User: The target is an ABM domain-containing protein from the SAR116 cluster: MSSLDNSVIGINAILKPKDAGREWRNFVENLVLINKEKGYAFLYEIYELDGIVHLHQRFKDAVAYKKQFEFFSAEIAEEFYGFFEVQKIAVYGEVSKDIHKALAGINAKFFSTVARF

The starting design is a 71-residue minibinder: LSEEEYAQLTPNEQTFYDGMEAIFDELIEEARQELAEAGGEDLEEARATLQQTKKSHQKFRAWIARMVLNR

Where do they meet?

Reply: Binder helices 2 and 3 cover a mostly helical site. Binder F16, M20 and I23 lie on a largely nonpolar patch that includes target F69, I99, A102 and I106, while helix 3 faces the target's acidic E70, E75 and E78. All structures and shifts in binding here are computed, with no measurement to confirm them.

User: Binder S56, in helix 3, hydrogen-bonds to target E70. Is S56->Y a better binder, a worse one, or equivalent?

Reply: A far better binder, by prediction, and it becomes the working design. The tyrosine trades that hydrogen bond for packing against target E70, F71, A74 and E75, while binder M20 loses touch with target S73. The ring probably covers surface that serine is too small to reach.

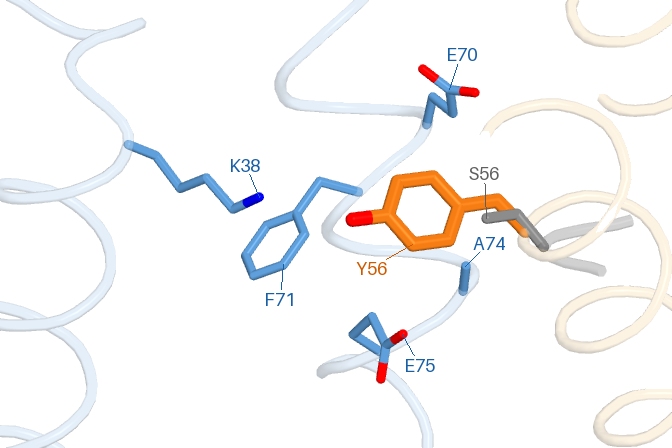
S56->Y beside target K38, E70, F71, A74 and E75, with the old side chain gray, the new one orange and target residues blue. Here and below, any dashes link polar atoms that lie close in one sampled model; only those that persist from model to model count as bonds in the text.

User: Binder N12 grazes target G105 and N107, and I23 rests on target K66, F69, D98 and I99. Binder K59 touches target A74 and salt-bridges to E75, while F60 grazes target S73 and A74. Will the target be bound less tightly after N12->M, I23->M, K59->R and F60->R?

Reply: Yes, much less tightly in the prediction, so the working design stays. The mutant has no reliable placement on the target, so contacts cannot show which change is responsible.

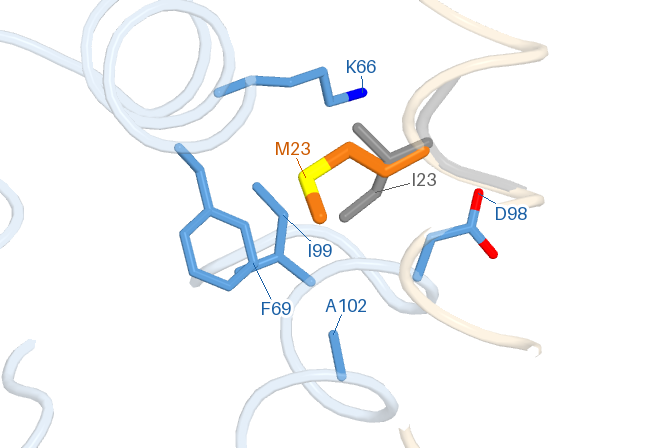
I23->M, with the mutant laid onto the earlier design's pose, near target K66, F69, D98, I99 and A102.

User: Binder F24, in helix 2, lies against target E70. How does F24->T compare with the working design in affinity?

Reply: It is predicted to fall short. Threonine makes no lasting target contact, although binder F16 now reaches target F69 and binder M20 regains target S73. The short side chain probably leaves the space beside E70 unfilled.

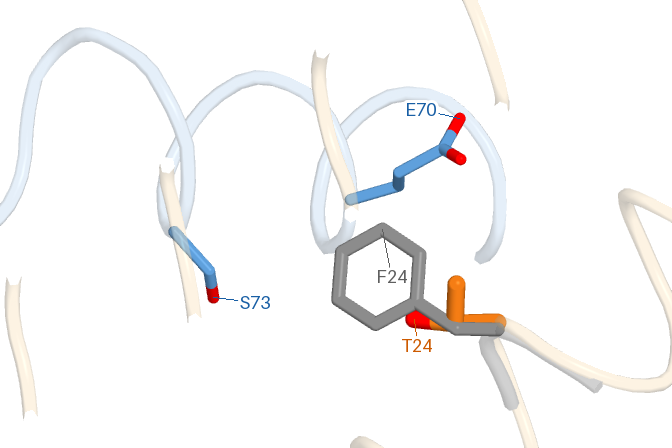
F24->T beside target E70 and S73.

User: What does F24->L, at that same contact with target E70, do to the strength of the complex?

Reply: It greatly weakens the modelled complex. Leucine still touches E70, so the contacts do not explain the loss. Side-chain shape may matter here beyond simply being nonpolar.

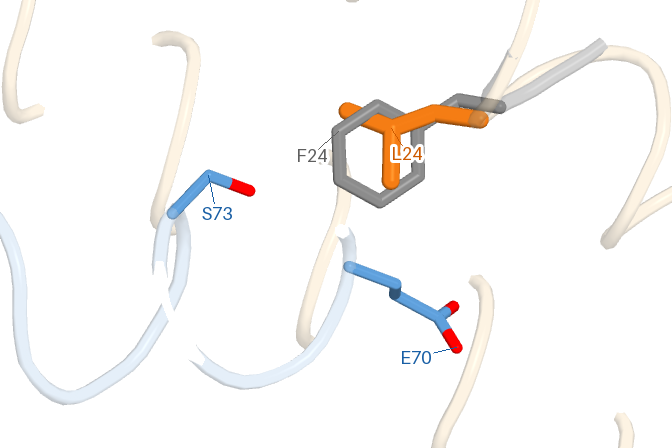
F24->L beside target E70 and S73.

User: Binder M20, in helix 2, sits against target F69 and A102. Evaluate M20->F: better, worse, or equivalent?

Reply: Far worse, as computed. Phenylalanine keeps target F69 but exchanges A102 for S73, and binder F16 loses target A102 and G105. A rigid ring seems to disturb its neighbor where flexible methionine fits.

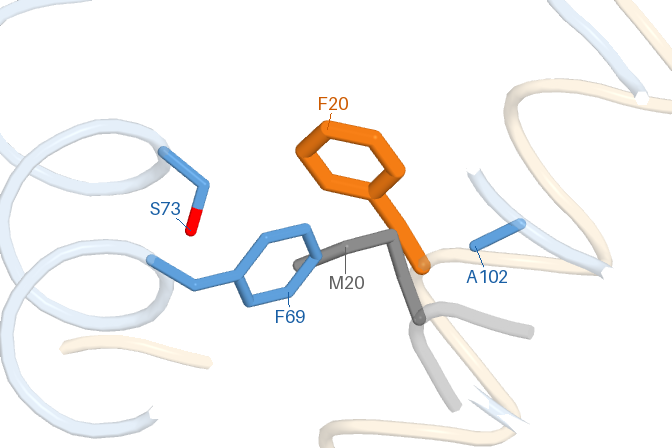
M20->F with target F69, S73 and A102.

User: Binder A22, in helix 2, touches target D98. Will the target be held less tightly after A22->S?

Reply: No, predicted binding is about equal, and the working design keeps alanine. Serine only brushes D98, which suggests that this small contact contributes little.

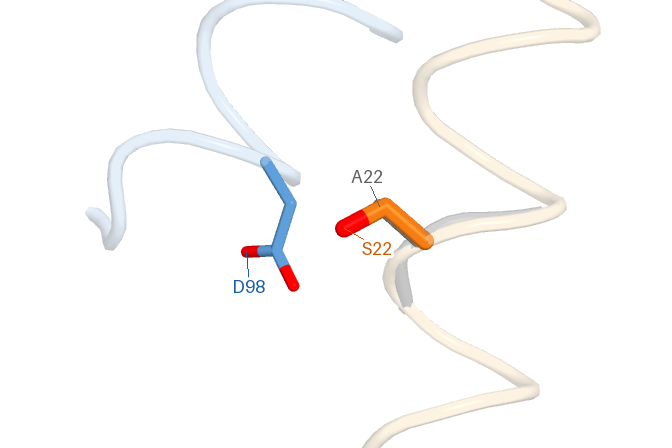
A22->S next to target D98.

User: Binder R66, in helix 3, forms a salt bridge with target E78. How does the R66->G mutant compare in affinity?

Reply: Its predicted affinity falls far below the working design's. Glycine has no stable contact with the target. Losing the charge pair is a likely cause, and glycine may also loosen the helix.

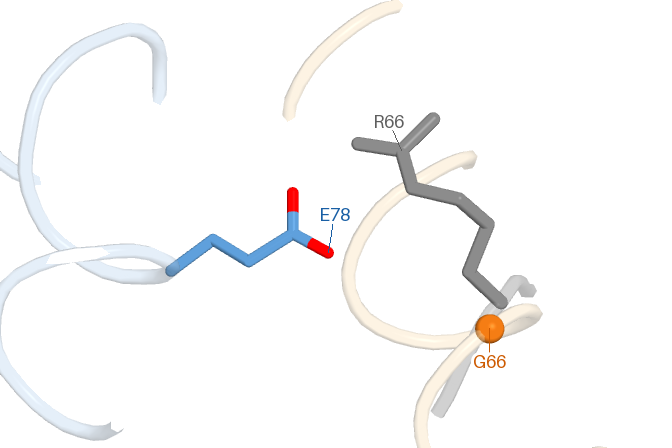
R66->G next to target E78.

User: Binder F16, in helix 2, covers target A102, G105 and I106. What does F16->Q do to the complex?

Reply: It is expected to weaken it severely. No dependable bound arrangement emerges. Small alanine and glycine residues leave a shallow surface that suits a flat ring, and polar glutamine is probably a poor substitute.

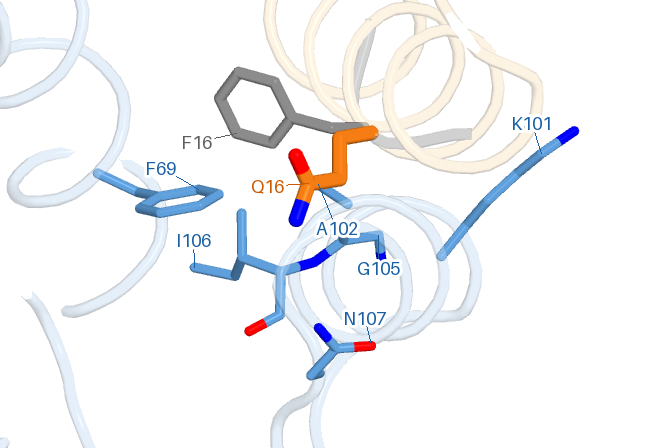
F16->Q, with the mutant laid onto the earlier design's pose, among target F69, K101, A102, G105, I106 and N107.

User: Binder L27 leans on target K66 and E70. Binder F16 covers the patch around target A102, A22 touches target D98, and K59 pairs with target E75. Evaluate F16->V, A22->L, L27->E and K59->A together.

Reply: A far worse binder in the prediction, with no trustworthy position on the target. Shrinking the ring, removing a salt bridge and placing an acid near target E70 could each hurt, but this mutant does not separate them.

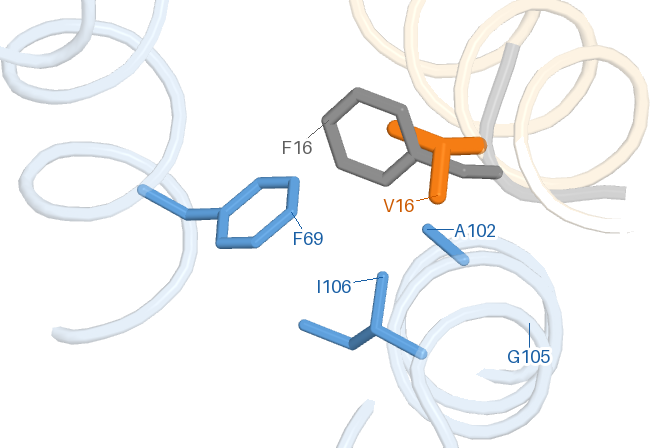
F16->V with target F69, A102, G105 and I106.

User: Binder W63, in helix 3, rests on target A77, E78 and Y81. Will binding be looser after W63->F?

Reply: Yes, it is computed to be much looser. Phenylalanine retains A77 and E78 but loses Y81, so tryptophan's larger ring system is probably needed to span this patch.

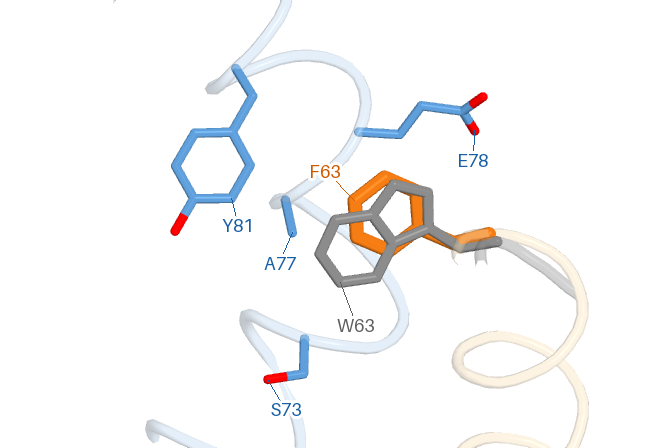
W63->F with target S73, A77, E78 and Y81.

User: Binder F16 and I23 occupy the nonpolar patch, Y56 covers target E70, F71, A74 and E75, and binder K59 also meets the latter two. How does a mutant with F16->M, I23->V, Y56->F and K59->R compare?

Reply: It falls short of the working design in predicted affinity. Binder M16 loses target A102, V23 loses target K66, and F56 loses target F71. Binder R59 preserves the salt bridge, and M20 picks up target S73. Thinner packing in several places may add up, though no single change can be blamed.

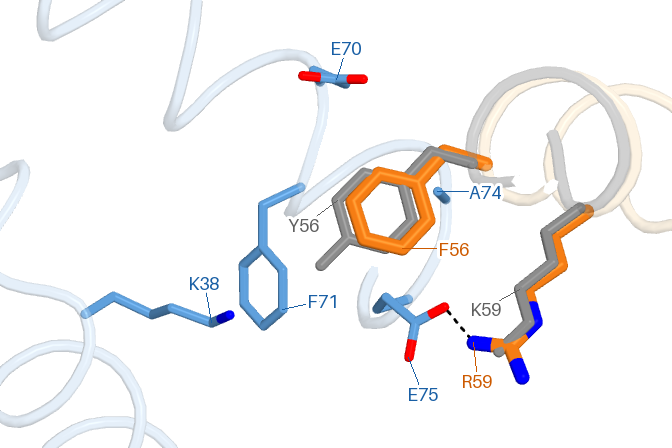
Y56->F and K59->R beside target K38, E70, F71, A74 and E75.

User: Binder F60, in helix 3, only skims target S73 and A74. What does F60->M do to the strength of the complex?

Reply: It weakens it, by prediction. Methionine actually sits more firmly against S73, so target contacts do not account for this. The ring might help support the binder's own fold.

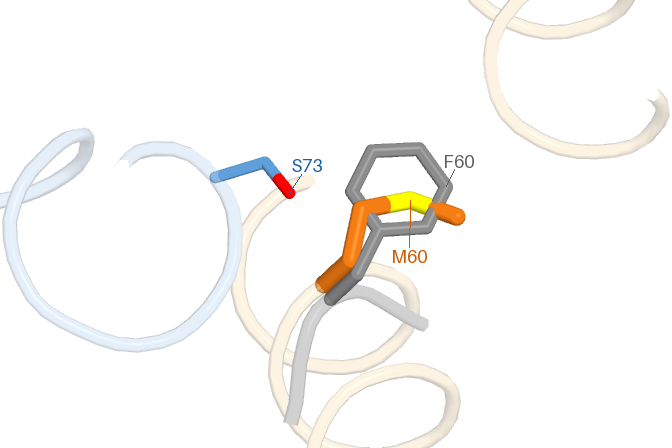
F60->M next to target S73.

User: In helix 2, binder D18 grazes target K101, A22 touches target D98, and L27 meets target K66 and E70. Binder E26 salt-bridges to target K66 but lies near the like-charged D98. Are D18->E, A22->V, E26->R and L27->M together better, worse, or equivalent?

Reply: Far worse as modelled, and the bound position is uncertain. Arginine could relieve repulsion from target D98, but it would put a positive charge beside target K66. That is one possible cost among the combined changes.

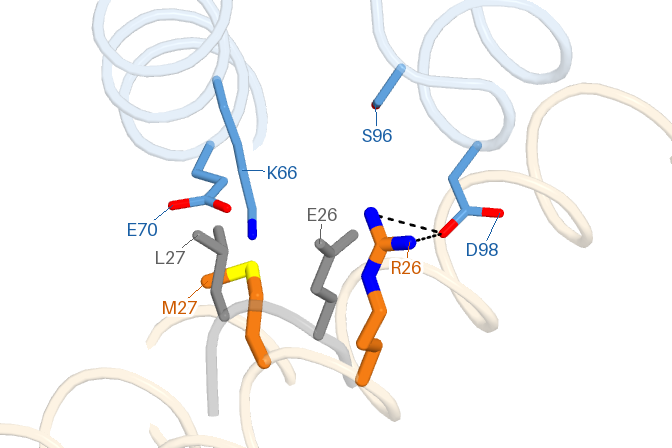
E26->R and L27->M near target K66, E70, S96 and D98.

User: Binder T15 touches target K101 and G105, and F24 lies on target E70. In helix 3, binder L43 has no regular target contact, and T53 just reaches target E70. Will the target be bound less tightly after T15->D, F24->M, L43->R and T53->H?

Reply: No, more tightly according to the prediction, and all four changes join Y56 in the working design. Binder D15 forms a salt bridge with target K101. Binder H53 hydrogen-bonds to target E70 and packs against it, M24 keeps its E70 contact, and R43 stays off the interface. Binder N12, F16 and D18 also gain packing against target G105, F69 and K101, respectively.

The new polar pairings plausibly help, but none is tested alone. Unbranched methionine may fit position 24 where threonine and leucine do not, or the other changes may offset a cost.

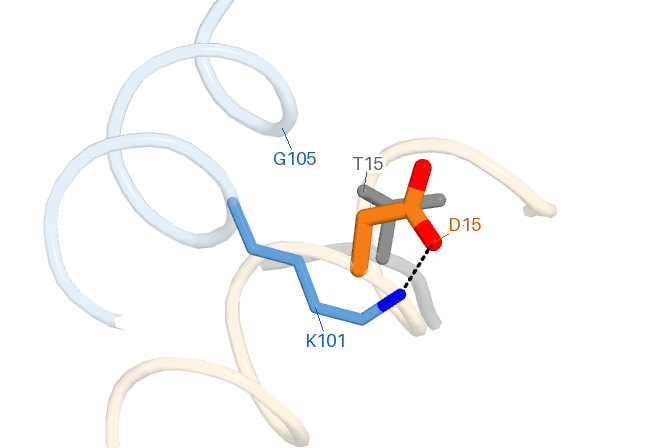
T15->D beside target K101 and G105.

User: Binder I28, in helix 2, makes no consistent contact with the target. How does I28->K compare in affinity?

Reply: It is predicted to outperform the working design and is carried forward. Lysine makes no consistent contact either, so the contacts offer no explanation. Added positive charge might complement the acidic site from a distance.

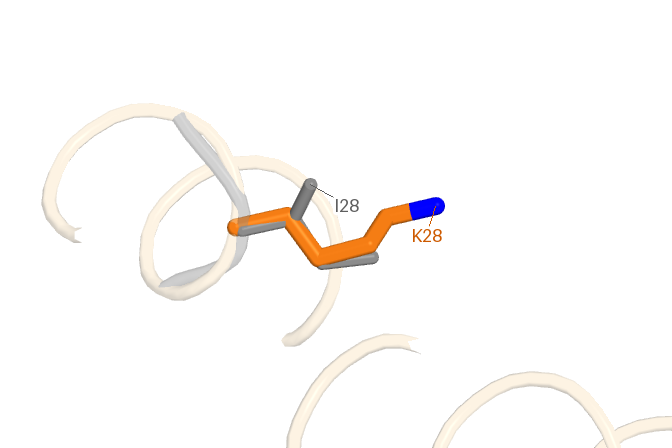
I28->K, with no target residue close enough to be drawn.

User: Binder I23 nestles among target K66, F69, D98 and I99. What does I23->Y do to the complex?

Reply: It sharply weakens the predicted complex, so isoleucine stays. The mutant finds no convincing bound position. Tyrosine is probably too bulky for this enclosed spot.

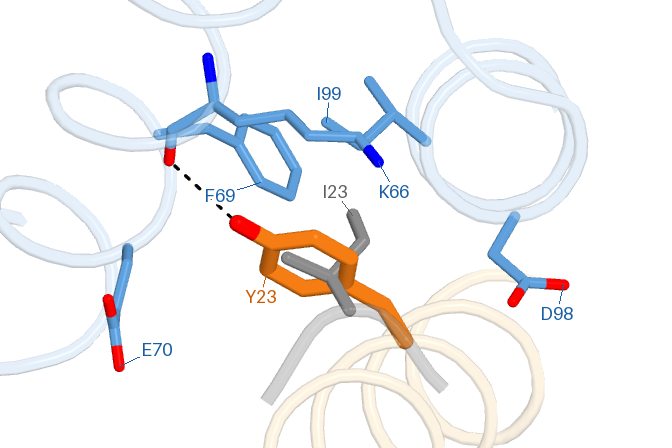
I23->Y among target K66, F69, E70, D98 and I99.

User: Which design comes out best overall?

Reply: The one carrying T15->D, F24->M, I28->K, L43->R, T53->H and S56->Y. It is predicted to bind far better than the start, with a confidently modelled interface.

Its sequence is: LSEEEYAQLTPNEQDFYDGMEAIMDELKEEARQELAEAGGEDREEARATLQQHKKYHQKFRAWIARMVLNR

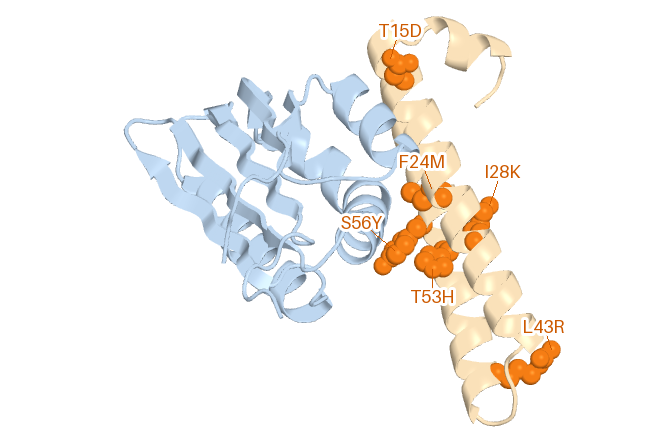
The whole final complex, with the target pale blue, the binder pale orange and side chains that differ from the start as orange spheres.

User: What does this target want from a binder?

Reply: On binder helix 2, the predictions favor closely fitted nonpolar side chains: aromatic F16, flexible M20 and compact I23 across the target patch of F69, I99, A102 and I106. On helix 3, they favor large aromatics, with W63 reaching target Y81 and F60 beside target S73. Binder Y56 gives the clearest single gain, and in the final model it also hydrogen-bonds to target K38.

Around this core, they favor complementary charges, with binder R66 facing target E78, K59 facing target E75 and E26 facing target K66. Binder D15, M24, R43 and H53 are supported only as a group, while K28 improves predicted binding without a direct contact.

The predictions argue against smaller or polar replacements for binder F16, rings at 20 or 23, threonine or leucine at 24, methionine at 60, a smaller ring at 63 and glycine at 66.